# Designing a minibinder against a DUF3303 domain

The target, a DUF3303 domain-containing protein from the Asgard group: MAGGRISGDIGSTDFVYLSLYRLRVLDDEDKKKWFKNWREIRKHLPKGMSIVTEATSAFGTEYTGFTVYEGPLEKFQELVDKIEEYSGSFVEKSLTIIGTTGFSLPTAEFQKILEGRPVD

The starting 71-residue minibinder: ERRYTREFVVPFNVGGVRYFFTIEYTGEEDDDDKDDDDESDYRKEFRKAFKEILEIIKKFFALFFLFFFLR

The predicted pose of the binder on its target:
């Protein structure tokens, strides 16, 4: 897995975020600002967040591209805050699909269920 | 004025049927605020809403787990 973090801590469940974004029409100066600001966001991701993958073209959609993140919900909130501060003016619209890894349960709790043990 | 849309979707499955929990934040922003810190105030409003949305999502997954595995 990109980013190297694995959810397994009680109360610290990682989620996967597919964030599709549509950029406004940007002139050359705004394109430079967009890339510079995005670089800063990537350098200072909240601890526990990682970028799994990204694409600059989303085939068959109205979106410019997408980024896939992984991390805890609380850290994703911090990430969204930074993205809006640094890049929000460049983004006309976005769609974020929030999913879980595996079967939508913390790994430890899911393991207990598979083994037939009680879940606390 | 320019459109500003942020949408969040949590897909889930119940009984082989896929459902979506969707939250959309839509508004318009002023074109001439490039040197203004209004993004900070707007961002605070969005953050508060998003924080509440995240708490709902956490509770939803907790209930989903209980619903499917306590039967």
């Amino acid at each position: 897995m990109a980013g190297g973090r694995i959810s397994g801590d009680i109360g610290s469940t990682d989620f996967v975020y597919l964030s599709l974004y549509r950029l406004r029409v940007l002139d050359d100066e705004d394109k430079k600002k967009w890339f510079k600001n995005w670089r800063e966001i990537r350098k200072h991701l909240p601890k526990g967040m990682s970028i799994v993958t990204e694409a600059t073209s989303a085939f068959g959609t109205e979106y410019t591209g997408f980024t896939v993140y992984e991390g805890p919900l609380e850290k994703f909130q911090e990430l969204v805050d930074k993205i809006e501060e640094y890049s929000g003016s460049f983004v006309e619209k976005s769609l974020t699909i929030i999913g879980t890894t595996g079967f939508s349960l913390p790994t430890a709790e899911f393991q207990k269920i598979l083994e037939g043990r009680p879940v606390d | 004025e320019r459109r500003y849309t942020r949408e969040f979707v949590v897909p889930f499955n119940v009984g082989g049927v896929r459902y979506f929990f969707t939250i959309e934040y839509t508004g318009e922003e002023d074109d001439d605020d490039k040197d203004d810190d209004d993004e900070s105030d707007y961002r605070k409003e969005f953050r508060k809403a998003f924080k509440e949305i995240l708490e709902i999502i956490k509770k939803f997954f907790a209930l989903f787990f209980l619903f499917f595995f306590l039967r």

The binder's first strand pairs with the target strand running from Glu92 to Ile98. Beside it, the binder's helix lies against the target helix carrying Leu73, Gln77 and Glu84. All structures and binding changes here are computed, not measured. Substitutions always refer to the binder.

## The paired strands

The first mutant changes valine 9 to isoleucine, valine 10 to alanine and phenylalanine 50 to leucine. Val9 pairs with target Thr96 and Ile98, Val10 grazes target Ile98, and Phe50 rests on target Phe76, Gln77 and Val80. With these substitutions, the starting design is predicted to remain the better binder. The mutant has no reliable placement, and the cause cannot be assigned.

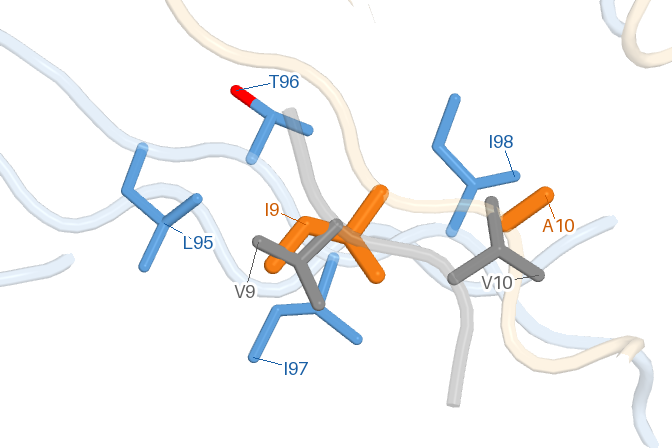
Valine 9 to isoleucine and valine 10 to alanine beside target Leu95 to Ile98, with old side chains gray, new ones orange and target residues blue. Each close-up shows one of several predicted models, with close polar atoms joined by dashes; the description keeps to bonds found in a majority of the models.

Next comes arginine 6 to histidine. Arg6 forms a salt bridge with target Glu84 and hydrogen bonds to the backbone of target Gly88 and Val91. When this is modeled, the complex is destabilized, and its arrangement becomes uncertain. Histidine, shorter and mostly uncharged, probably cannot supply this network.

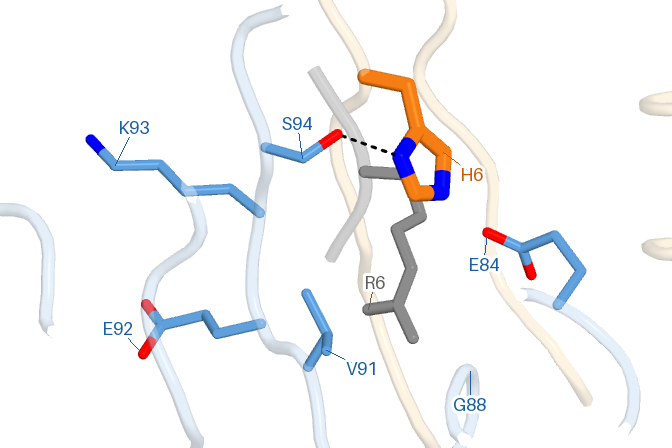
Arginine 6 to histidine near target Glu84, Gly88 and Val91.

Another mutant changes arginine 3 to asparagine, lysine 34 to leucine and phenylalanine 64 to leucine. Arg3 makes a backbone hydrogen bond with target Arg24, while Lys34 and Phe64 only brush target Asp30 and Phe103, respectively. Computationally, it binds comparably to the starting design and is set aside. The binder shifts, keeping that bond and placing Leu34 on target Ser89 and Leu64 on target Leu105, without net benefit.

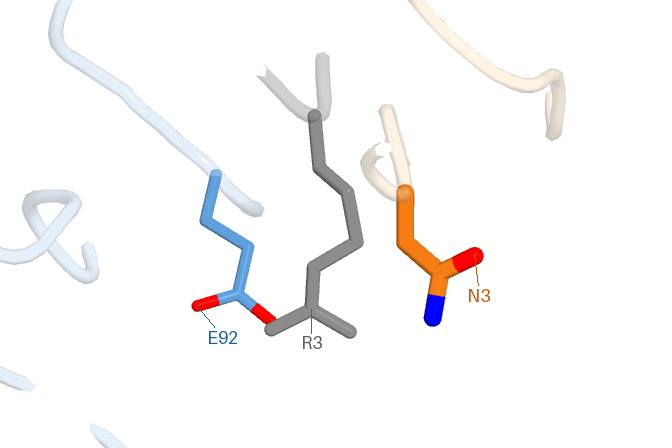
Arginine 3 to asparagine near target Glu92.

## The helix face and the neighboring strand

Phenylalanine 50 to tryptophan enlarges the ring on target Phe76, Gln77 and Val80. Were the binder to adopt it, predicted binding would hardly change. Trp50 touches the same residues, suggesting that extra bulk fits but adds little.

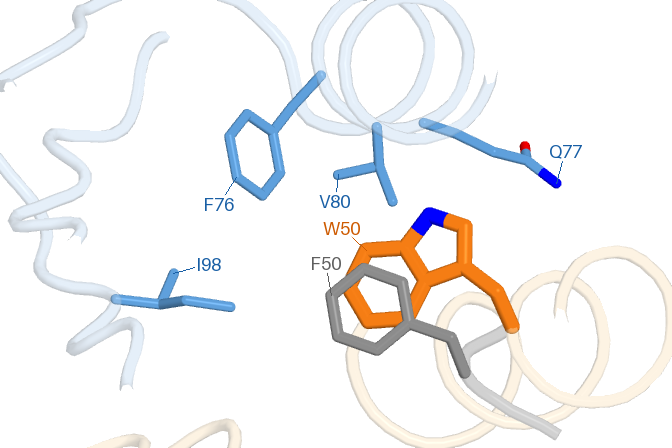
Phenylalanine 50 to tryptophan against target Phe76, Gln77 and Val80.

Arginine 6 to phenylalanine is combined with isoleucine 57 to valine and lysine 58 to arginine. Arg6 holds target Glu84, Ile57 skims target Leu73 and Ile98, and Lys58 forms a salt bridge with target Glu74. With these changes, the starting design is expected to be by far the better binder. No dependable complex emerges, plausibly because phenylalanine lacks arginine's charge and hydrogen bond donors.

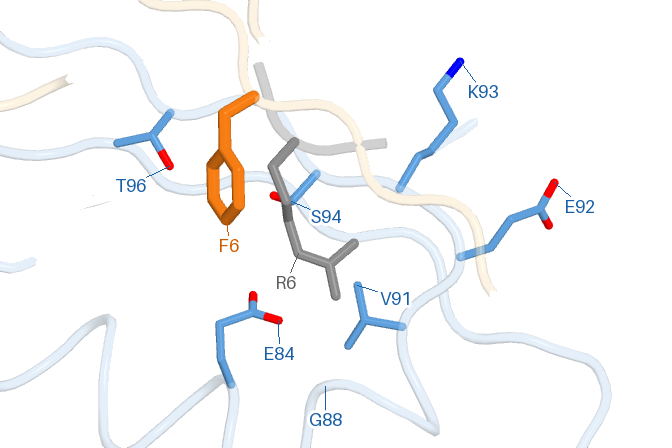
Arginine 6 to phenylalanine, overlaid on the earlier complex near target Glu84 and Val91.

The next mutant changes arginine 2 to glycine, arginine 6 to alanine and glutamate 7 to leucine. Arg2 lies against the like-charged target Arg24, and Glu7, next to the Arg6 network, pairs with target Ser94 and Thr96. When modeled, the complex is greatly destabilized and poorly defined. Any relief of repulsion at position 2 seems outweighed.

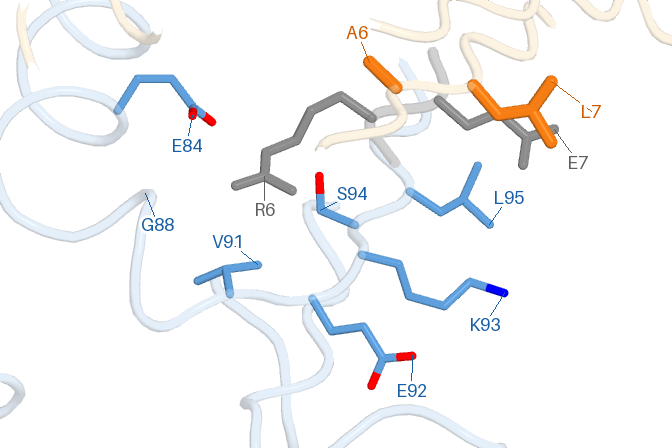
Arginine 6 to alanine and glutamate 7 to leucine, overlaid on the earlier complex near target Glu84 and Leu95.

The same contacts are probed by arginine 2 to leucine, arginine 6 to methionine and glutamate 7 to serine. Computationally, this mutant binds very unfavorably compared with the starting design, with no settled position. Methionine is long but uncharged, hinting that length alone cannot replace Arg6.

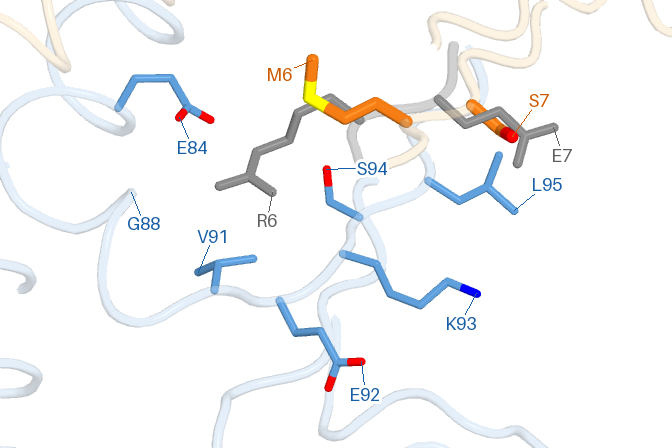
Arginine 6 to methionine and glutamate 7 to serine, overlaid on the earlier complex near target Glu84 and Leu95.

Phenylalanine 46 to tryptophan, phenylalanine 50 to leucine and lysine 51 to serine come together. Phe46 rests on target Val80 and Glu84, while Phe50 and Lys51 both meet target Gln77. Were the binder to take these on, predicted binding would improve, so this becomes the best design so far. Trp46 contacts target Glu84, Leu50 reaches target Asp81, and Ser51 scarcely meets target Gln77. The binder's Ile57 and Phe61 now press on target Ile98, so the helix may seat better, though no single substitution can be credited.

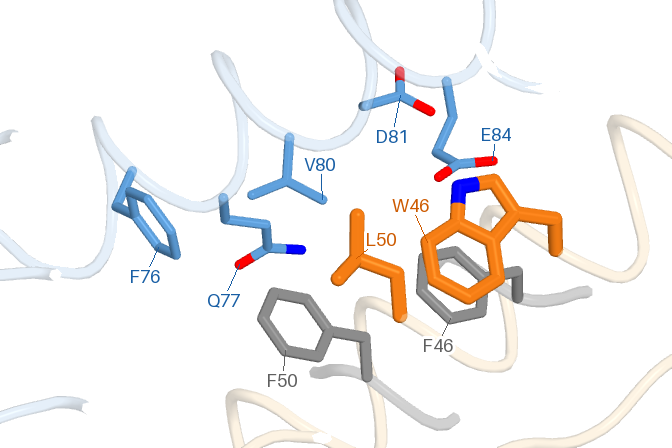
Phenylalanine 50 to leucine and phenylalanine 46 to tryptophan along target Gln77, Val80 and Glu84.

## The hydrophobic patch and the periphery

A further mutant changes tyrosine 4 to valine, phenylalanine 61 to tyrosine and phenylalanine 69 to leucine. Tyr4 grazes target Val91, Phe61 nestles among target Ile10, Phe15, Ile98 and Thr100, and Phe69 has no lasting contact. With these changes, the best design so far is predicted to keep its lead. The binder shifts, and Tyr61 hydrogen bonds to the backbone of target Ile98 but leaves target Ile10 and Thr100. A hydroxyl may suit this largely nonpolar patch poorly.

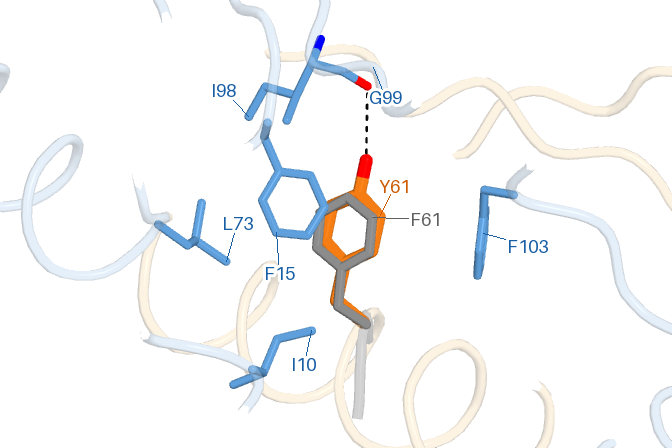
Phenylalanine 61 to tyrosine near target Ile10, Phe15 and Ile98, with the old binder overlaid on the new complex.

Valine 10 to alanine, tested alone, trims a residue that lightly touches target Ile98. When it is modeled, the complex is strongly destabilized. Ala10 still grazes that residue, but the binder's Val9 loses its packing on target Leu95. Valine's branched side chain favors strands and may steady the pairing.

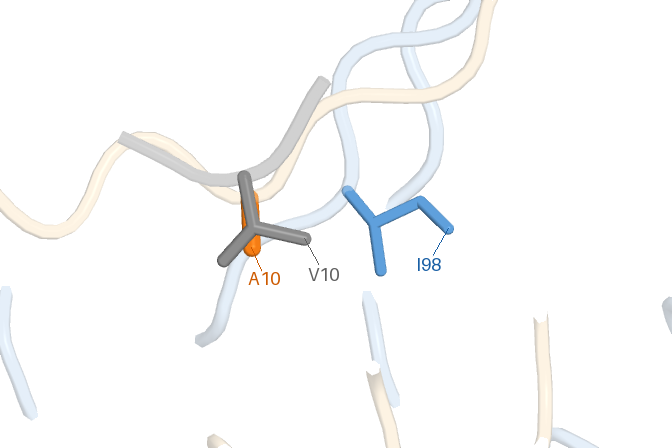
Valine 10 to alanine beside target Ile98.

Lysine 44 to arginine alters a helix residue with no lasting target contact. Computationally, the mutant binds comparably to the best design so far and is not kept. Arg44 retains the charge and also stays clear of the target.

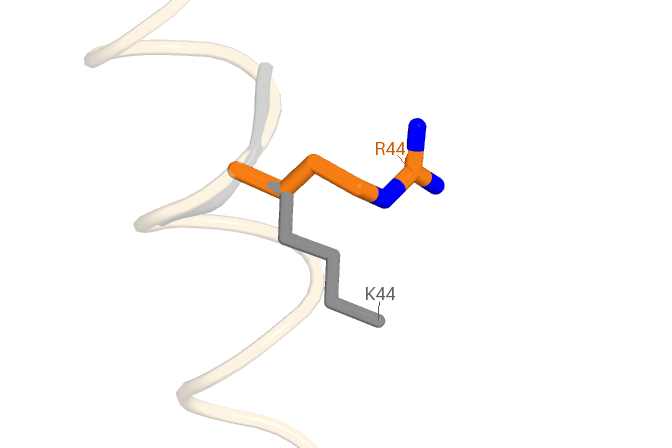
Lysine 44 to arginine, with no target residue close enough to draw.

Arginine 6 to phenylalanine is now joined by glutamate 29 to glutamine and phenylalanine 61 to glutamate. Arg6 bridges to target Glu84, Glu29 brushes target Ser89, and Phe61 occupies the nonpolar patch. Were the binder to adopt these, a large loss of binding would be expected. Its placement is unresolved, perhaps because it both loses a salt bridge and brings charge into the patch.

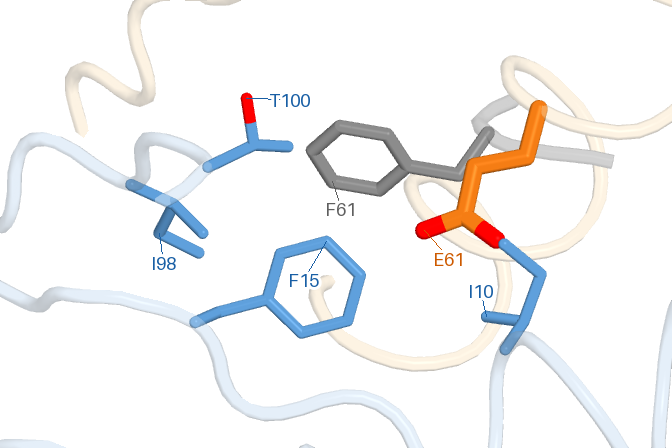
Phenylalanine 61 to glutamate, overlaid on the earlier complex near target Ile10, Phe15 and Ile98.

Arginine 3 to asparagine, on its own, alters the residue whose backbone bonds to target Arg24. With this change, the best design so far is predicted to remain the better binder. That bond survives, while the binder's Leu50 loses target Gln77. The contacts offer no clear explanation.

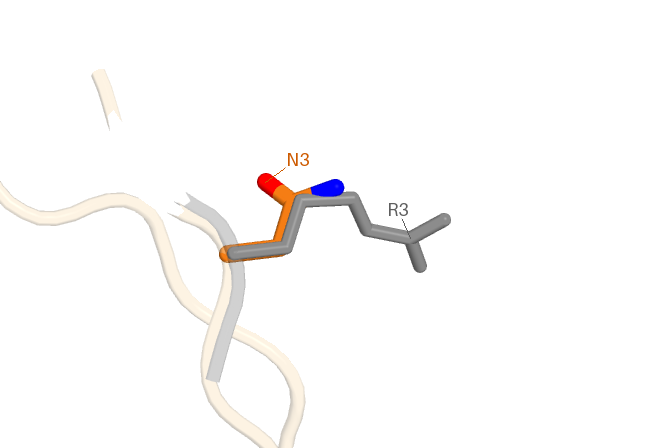
Arginine 3 to asparagine, with no target residue close enough to draw.

## Side chains along the strand and helix

Arginine 6 to valine accompanies lysine 58 to threonine and alanine 62 to tyrosine. Arg6 holds target Glu84, Lys58 lies on target Leu73, and Ala62 skims target Ile10. When modeled, the complex is severely destabilized, with no trustworthy arrangement. Losing the Arg6 network is again a likely contributor.

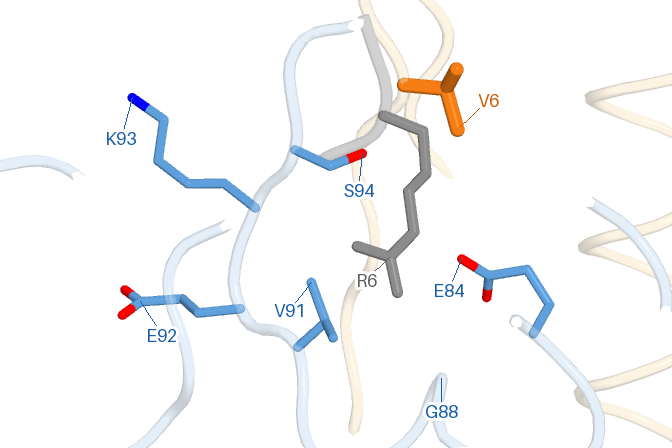
Arginine 6 to valine, overlaid on the earlier complex near target Glu84, Gly88 and Val91.

Glutamate 7 to lysine reverses the charge of a residue that pairs with target Ser94 and Thr96 and rests on target Leu95. Computationally, the mutant binds favorably compared with the best design so far and replaces it. Lys7 keeps the same contacts, so these do not explain the gain. The binder shifts, bringing its Tyr4 onto target Ser89 and letting its Trp46 hydrogen bond to target Glu84, which may help.

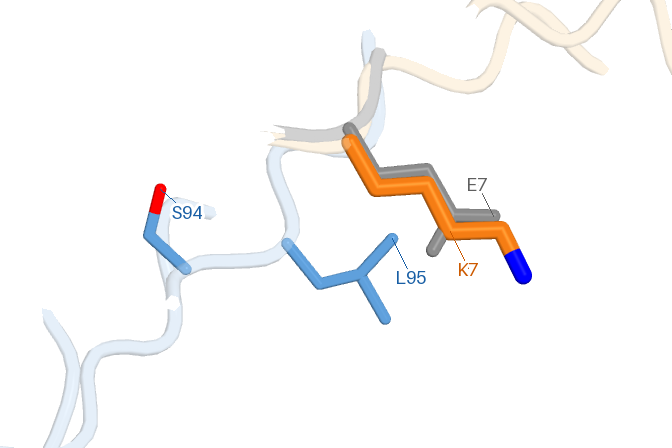
Glutamate 7 to lysine beside target Ser94 and Leu95.

Phenylalanine 61 to tyrosine is combined with alanine 62 to isoleucine and phenylalanine 64 to alanine. Phe61 contacts target Ile10, Phe15, Leu73 and Ile98, Ala62 grazes target Ile10, and Phe64 rests on target Phe103. Were the binder to take these on, predicted binding would fall sharply. In the shifted complex, Tyr61 touches only target Phe15 and Thr100, while Ile62 and Ala64 make no lasting contact. Lost nonpolar packing is the probable cause.

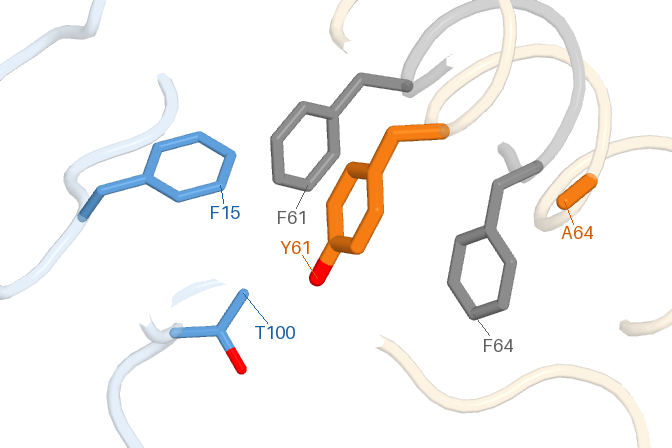
Phenylalanine 61 to tyrosine and phenylalanine 64 to alanine near target Phe15 and Thr100, with the old binder overlaid on the new complex.

## What the target wants from a binder

The best design overall carries Lys7, Trp46, Leu50 and Ser51, and is predicted to bind far better than the start: ERRYTRKFVVPFNVGGVRYFFTIEYTGEEDDDDKDDDDESDYRKEWRKALSEILEIIKKFFALFFLFFFLR

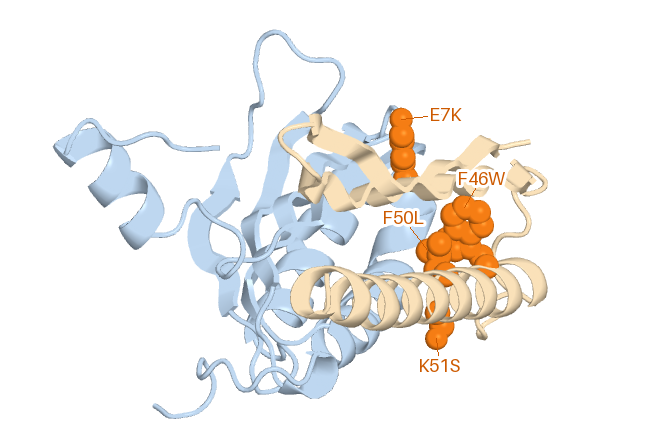
The whole final complex, with the target pale blue, the binder pale orange and side chains that differ from the start as orange spheres.

The predictions favor a binder strand whose residues 5, 7 and 9 pair with the target backbone from Glu92 to Ile98. They favor arginine at position 6, reaching both target Glu84 and nearby backbone, lysine over glutamate at 7, and valine over alanine at 10. On the helix, they favor Trp46, Leu50 and Ser51 as a set, with Phe61 in the nonpolar patch around target Ile10, Phe15 and Ile98.

The clearest changes to avoid are replacing Arg6, which lowers predicted binding in every mutant tried, and trimming Val10. Arg3 also seems worth keeping. Polar or charged replacements for Phe61 appear unfavorable, although they are tested only alongside other substitutions.